A protein surface made mostly of loops sets a binder two tasks at once: it must cover nonpolar side chains, and it must offer partners to the polar groups it shields from water. The site on this bacterial nucleotidyltransferase is such a surface, mixing proline and tyrosine rings with amides, hydroxyls and exposed backbone. The binder is a helical miniprotein of 71 residues. All structures and binding outcomes here are computer predictions, not measurements.

Target sequence: MIDWATISLKEMAGFLSEELRKKGIDTVLVGGACVTIYSKNRYQSYDLDYVTYVDMRKVKKALGELGFREKDRYFQHEGCQWLVEFVSPPIAVGNESIQKFNDIITSLGTIKLLKPVDSVKDRLSSFYHWHDKQGLEQAINICLEQEIDFNELERWSIAEKQESKFKMFKELLNKRSRT

Starting binder: QTIFDKYTLEQIKEFLEQFGEGEKHLVVFAEQVFEEKDPEKRDQMVNAFYNLAEKYELYPKGEIPKEEPSR

Each mutant is compared with the parent sequence, the best design so far. Substitutions always refer to the binder.

## Mutant 1

Problem: What happens when M45E/L52E puts acids into helix 3?

Solution: The mutant is predicted to weaken binding, and the parent sequence stays. In the parent, Met45 rests against the target's Tyr53, while Leu52 grazes target Pro89 and Pro90. The mutant cannot be placed reliably. Burying a carboxylate against these rings is probably costly, though either substitution could be responsible.

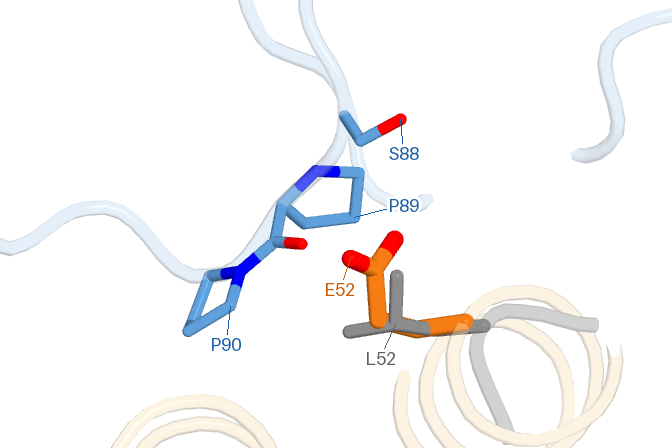
L52E near target Ser88, Pro89 and Pro90, with the mutant laid onto the earlier pose, the old side chain gray, the new one orange and target residues blue. Throughout, dashed lines are the polar contacts of just the one model drawn; only those that persist from model to model count as bonds in the text.

## Mutant 2

Problem: How does E31K/Q44E, which alters charges on helices 2 and 3, compare?

Solution: It is predicted to strengthen binding and becomes the parent sequence. Binder position 31 has no lasting target contact before or after. Gln44 brushes the target's Gly24, Tyr53 and Val54, and Glu44 brushes only the latter two. Elsewhere, binder Val28 gains contact with target Asn95. These small shifts do not clearly explain the improvement.

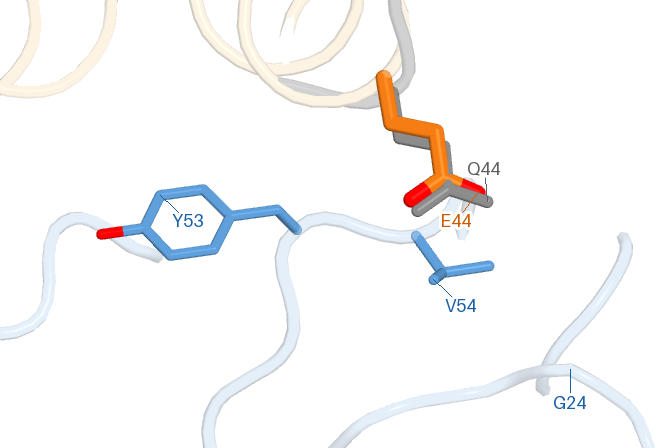
Q44E beside target Gly24, Tyr53 and Val54.

## Mutant 3

Problem: What follows from K24E/F29G, a charge reversal and a ring removal in helix 2?

Solution: A large weakening of binding is predicted, so neither is kept. The parent's Phe29 lies against target Tyr53, Pro89 and Pro90, whereas its Lys24 only skims target Asn95. No dependable pose emerges for the mutant. Glycine removes a broad nonpolar surface and favors helices poorly, making it the likelier cause, although Glu24 may contribute.

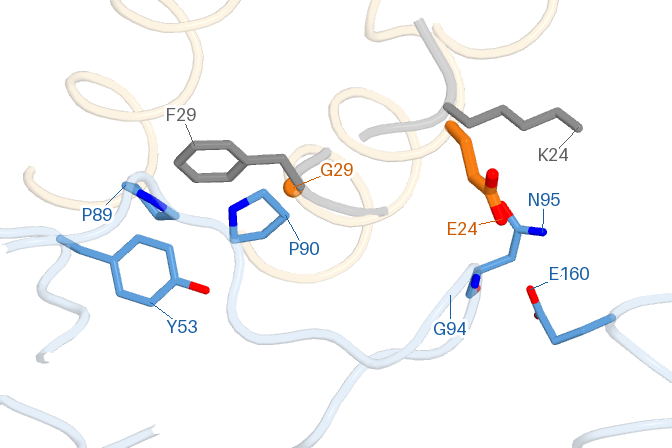
F29G and K24E, laid onto the earlier pose, with target Tyr53, Pro89, Pro90, Gly94, Asn95 and Glu160.

## Mutant 4

Problem: What does H25R/K61N do, with one substitution in helix 2 and one in helix 3?

Solution: Binding is predicted to strengthen, and both enter the parent sequence. His25 leans on the target's Pro90; Arg25 instead hydrogen-bonds to the backbone of target Ser88 and Pro89. Arginine's long reach and guanidinium donors suit exposed carbonyls. Binder position 61 makes no steady target contact either way, so Arg25 is the more plausible source, though it is not tested alone.

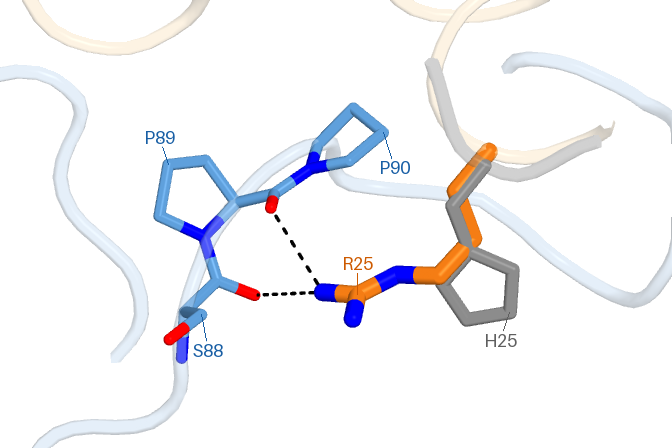
H25R beside target Ser88, Pro89 and Pro90.

## Mutant 5

Problem: What is the effect of Q32M/E44Q, which trades an amide for a thioether and restores Gln44?

Solution: Predicted binding is essentially unchanged, and the parent sequence stands. Binder Gln32 hydrogen-bonds to the target's Tyr53, Ser97 and Ile91 backbone. Met32 gives these up and nestles against target Pro90 and Ser97, and binder Glu35 loses its hydrogen bond to target Gln99. Gln44 sits more firmly than Glu44 against target Tyr53 and Val54. Added packing may offset the lost polar contacts.

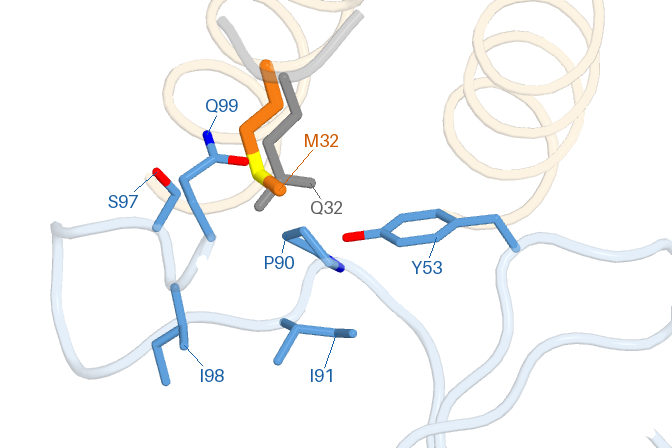
Q32M among target Tyr53, Pro90, Ile91, Ser97, Ile98 and Gln99.

## Mutant 6

Problem: How does the design respond to the basic side chains of K24R/Q32K/M45K?

Solution: The mutant is predicted to weaken binding sharply and is set aside. Its placement is uncertain. In the parent, Lys24 lies along target Asn95, Gln32 bridges target Tyr53, Ile91 and Ser97, and Met45 covers Tyr53. Lysine cannot accept hydrogen bonds as glutamine does, and charges at binder positions 32 and 45 may be hard to bury. The individual effects cannot be separated.

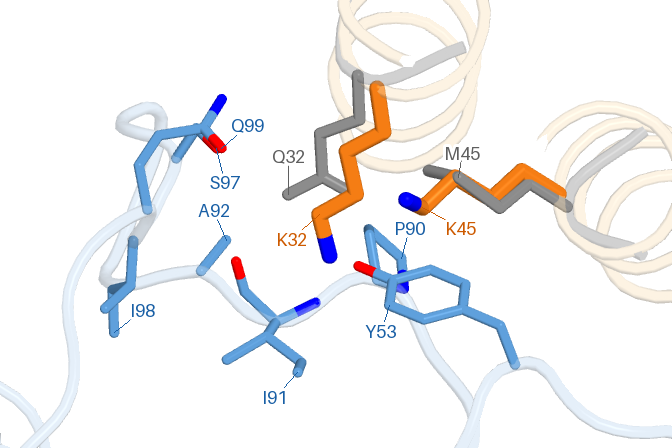
Q32K and M45K, laid onto the earlier pose, with target Tyr53, Pro90, Ile91, Ala92, Ser97, Ile98 and Gln99.

## Mutant 7

Problem: What comes of the chemically conservative set V28L/E35Q/E44D?

Solution: Together they are predicted to weaken binding, leaving the parent sequence in place. Binder Val28 touches target Pro90, Asn95 and Ser97, but Leu28 shifts to Asn95 and Glu96, and binder Gln32 loses its hydrogen bond to Ser97. Gln35 keeps the bond to target Gln99, and Asp44 settles more closely against target Tyr53 and Val54. The losses cluster around Ser97, suggesting that the larger leucine disturbs the fit there.

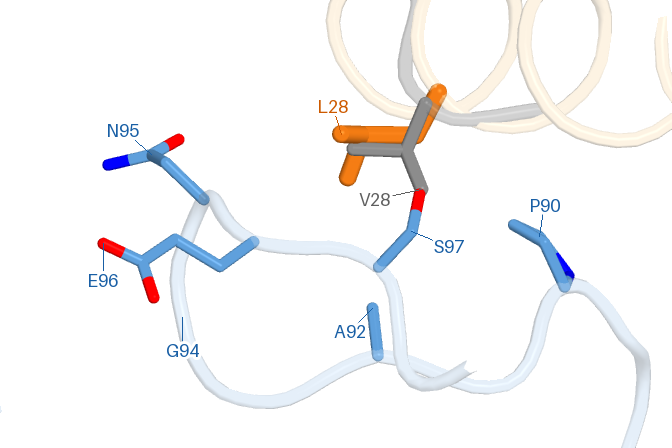
V28L with target Pro90, Ala92, Gly94, Asn95, Glu96 and Ser97.

## Mutant 8

Problem: How does F29I/Q32E fare, changing neighboring turns of helix 2?

Solution: Binding is predicted to weaken greatly, and the pair is dropped. There is no trustworthy pose to inspect. Isoleucine is nonpolar but lacks the flat face that Phe29 presents to target Tyr53, Pro89 and Pro90. Glutamate has Gln32's shape but cannot donate a hydrogen bond to the target's Ile91 backbone. Since methionine also lacks that donor and is tolerated in mutant 5, buried charge seems the greater concern at position 32.

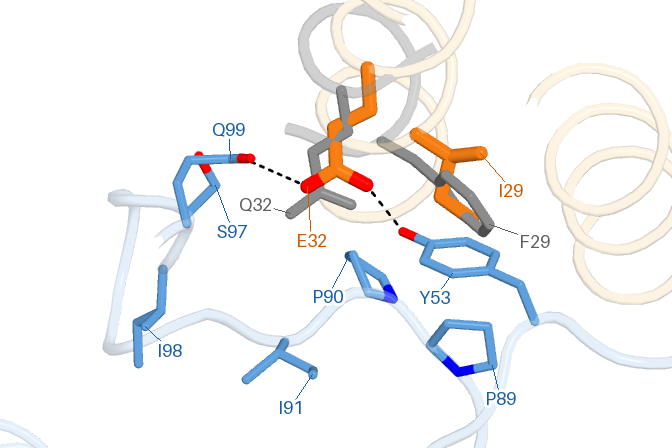
Q32E and F29I with target Tyr53, Pro89, Pro90, Ile91, Ser97, Ile98 and Gln99.

## Mutant 9

Problem: What happens when R25K/E35K places lysines along helix 2?

Solution: The prediction is a marked weakening of binding, so the parent sequence remains. The mutant's position on the target is unresolved. Lysine keeps Arg25's charge but loses the guanidinium that reaches the backbone of target Ser88 and Pro89. At binder position 35, it replaces an acceptor for target Gln99 with a donor of opposite charge. Either change could matter.

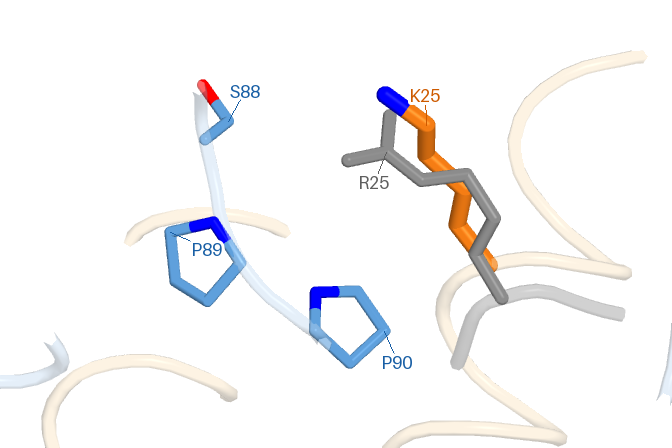
R25K near target Ser88, Pro89 and Pro90.

## Mutant 10

Problem: What does K24E/E35R/L52Y do, reversing charges and adding a ring?

Solution: This combination is predicted to weaken binding severely and is not retained. No reliable complex is obtained. It alters the binder's contact with target Asn95, its hydrogen bond to Gln99 and its light touch on Pro89 and Pro90. A basic residue at position 35 again accompanies a large loss, but Glu24 also appears in mutant 3, so the cause stays ambiguous.

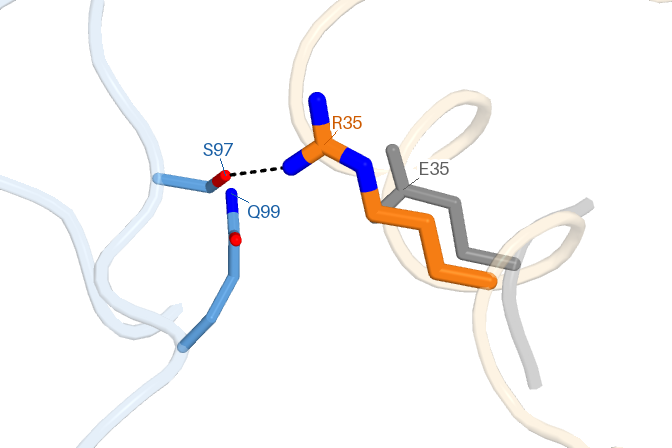
E35R near target Ser97 and Gln99.

## Mutant 11

Problem: How do the beta-branched side chains of R25V/V28I affect the design?

Solution: They are predicted to weaken binding substantially, and the parent sequence is kept. The mutant finds no convincing placement. Val25 cannot form Arg25's hydrogen bonds to the target backbone, and Ile28 adds bulk where Val28 meets target Pro90, Asn95 and Ser97. Crowding at position 28 would agree with mutant 7, but remains an inference.

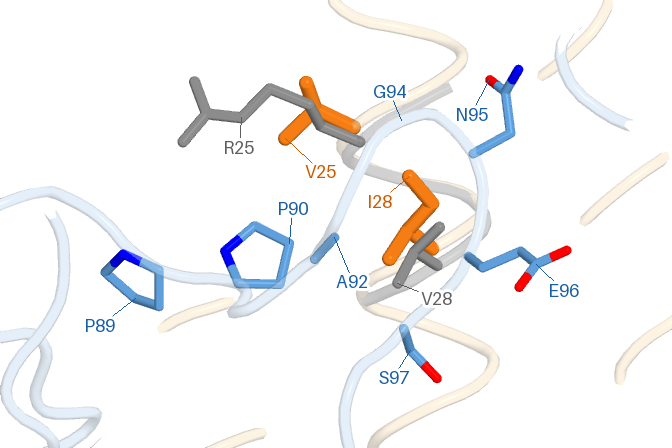
V28I and R25V with target Pro89, Pro90, Ala92, Gly94, Asn95, Glu96 and Ser97.

## Mutant 12

Problem: What results from R25H/E35D/L52Q, which restores histidine, shortens an acid and adds an amide?

Solution: Predicted binding holds about level, so the parent sequence carries on. His25 gives up Arg25's backbone bonds and only grazes target Pro90. Gln52, however, hydrogen-bonds to the backbone of target Pro89, which Leu52 merely brushes, and Asp35 preserves the bond to target Gln99. The binder may be satisfying the same stretch of backbone from another helix.

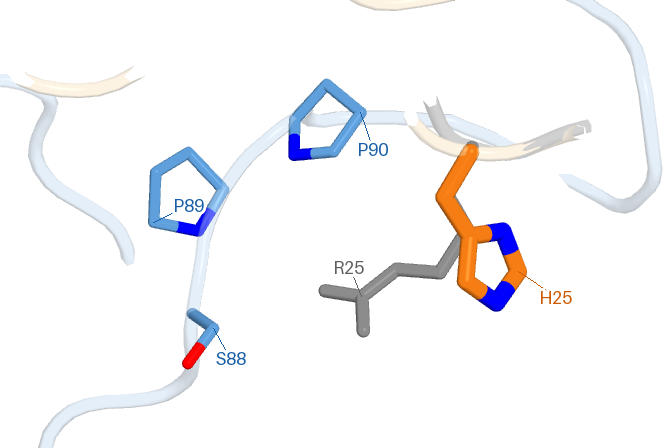
R25H beside target Ser88, Pro89 and Pro90.

## Mutant 13

Problem: What is the outcome of V28L/F29Y/E35V, all within helix 2?

Solution: Predicted binding weakens steeply, and none is carried forward. The pose is too uncertain to interpret. Leu28 already features in an unfavorable mutant, Tyr29 adds a hydroxyl where Phe29 meets the target's tyrosine and prolines, and Val35 cannot hydrogen-bond to target Gln99. Any of these might contribute.

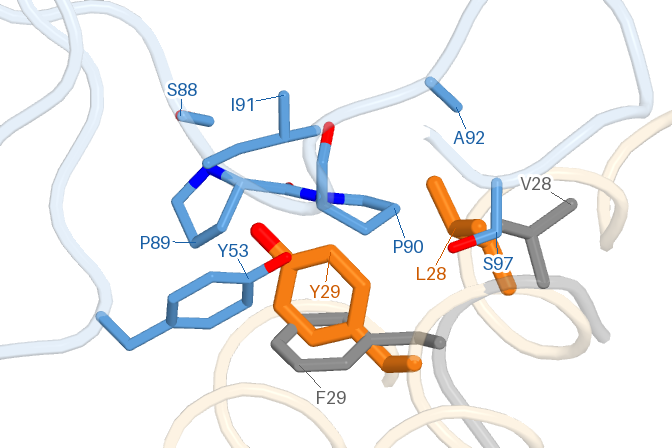
V28L and F29Y, laid onto the earlier pose, with target Tyr53, Ser88, Pro89, Pro90, Ile91, Ala92 and Ser97.

## Mutant 14

Problem: What does A53L/P60M/P69L do, enlarging an alanine and replacing prolines in helices 3 and 4?

Solution: It is predicted to strengthen binding greatly and becomes the parent sequence. Binder positions 53 and 60 make no steady target contact before or after, and Leu69 gains just a light touch on target Ser88. Yet binder Ser70 now forms a backbone-to-backbone hydrogen bond with Ser88, and Arg25 gains contact with target Pro90. Proline restricts the backbone, so its removal may let the binder's tail settle against the target. No single substitution can take the credit.

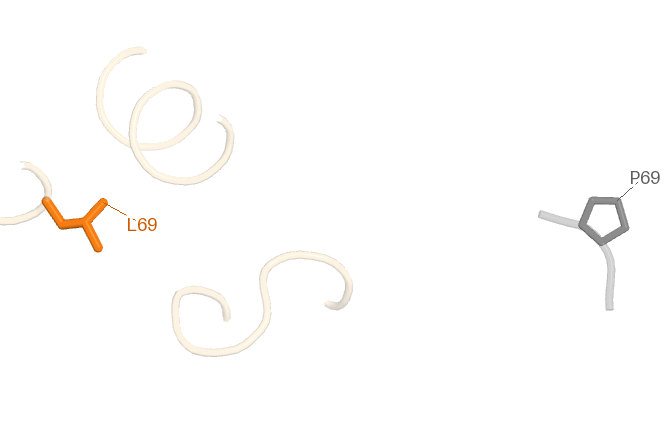
P69L, with the old binder laid onto the new pose and no target residue close enough to be drawn.

## Mutant 15

Problem: How does A48I/S70N compare, enlarging side chains in helices 3 and 4?

Solution: The pair is predicted to weaken binding, so the parent sequence stays. Binder Ala48 touches target Tyr53, while Ile48 also reaches Val54 and Pro89. Asn70 keeps the backbone pairing with target Ser88 and adds further hydrogen bonding to it, and binder Val28 gains contact with target Pro90. The contacts do not explain the loss: having more does not guarantee a better fit.

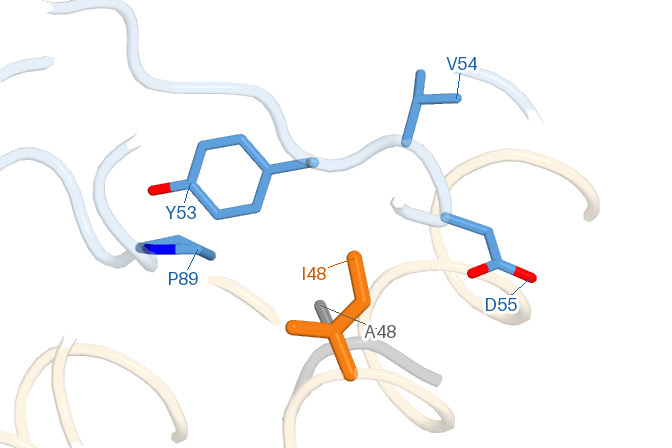
A48I with target Tyr53, Val54, Asp55 and Pro89.

## What this target wants

The best design is mutant 14, predicted to bind far more strongly than the start. It carries H25R/E31K/Q44E/A53L/P60M/K61N/P69L, and its interface is modelled with confidence.

Final binder: QTIFDKYTLEQIKEFLEQFGEGEKRLVVFAKQVFEEKDPEKRDEMVNAFYNLLEKYELYMNGEIPKEELSR

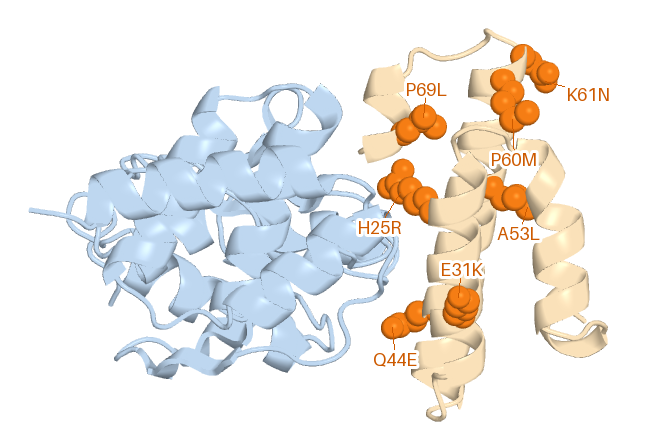
The whole final complex, with the target pale blue, the binder pale orange and side chains that differ from the start as orange spheres.

The predictions favor nonpolar cover for the target's rings: binder Phe29 against Tyr53, Pro89 and Pro90, with Met45 and a small Ala48 beside Tyr53. They also favor a compact Val28 against target Asn95 and Ser97, flanked by Lys24 at Asn95.

Around this core, they favor partners for the target's polar groups. Binder Arg25 serves the Pro89 backbone, though histidine with Gln52 does about as well. A neutral Gln32 links target Tyr53, Ile91 and Ser97, with methionine tolerated alongside Gln44. An acceptor at binder position 35, glutamate or aspartate, suits target Gln99. The favored design also lacks prolines at 60 and 69 and pairs its Ser70 backbone with target Ser88, although its Arg71 sits near the like charge of target Arg73.

Because substitutions come in groups, the cautions are tentative. The predictions disfavor charge at binder positions 32 and 45, basic residues at 35, extra bulk at 28 or 48, and replacing Phe29.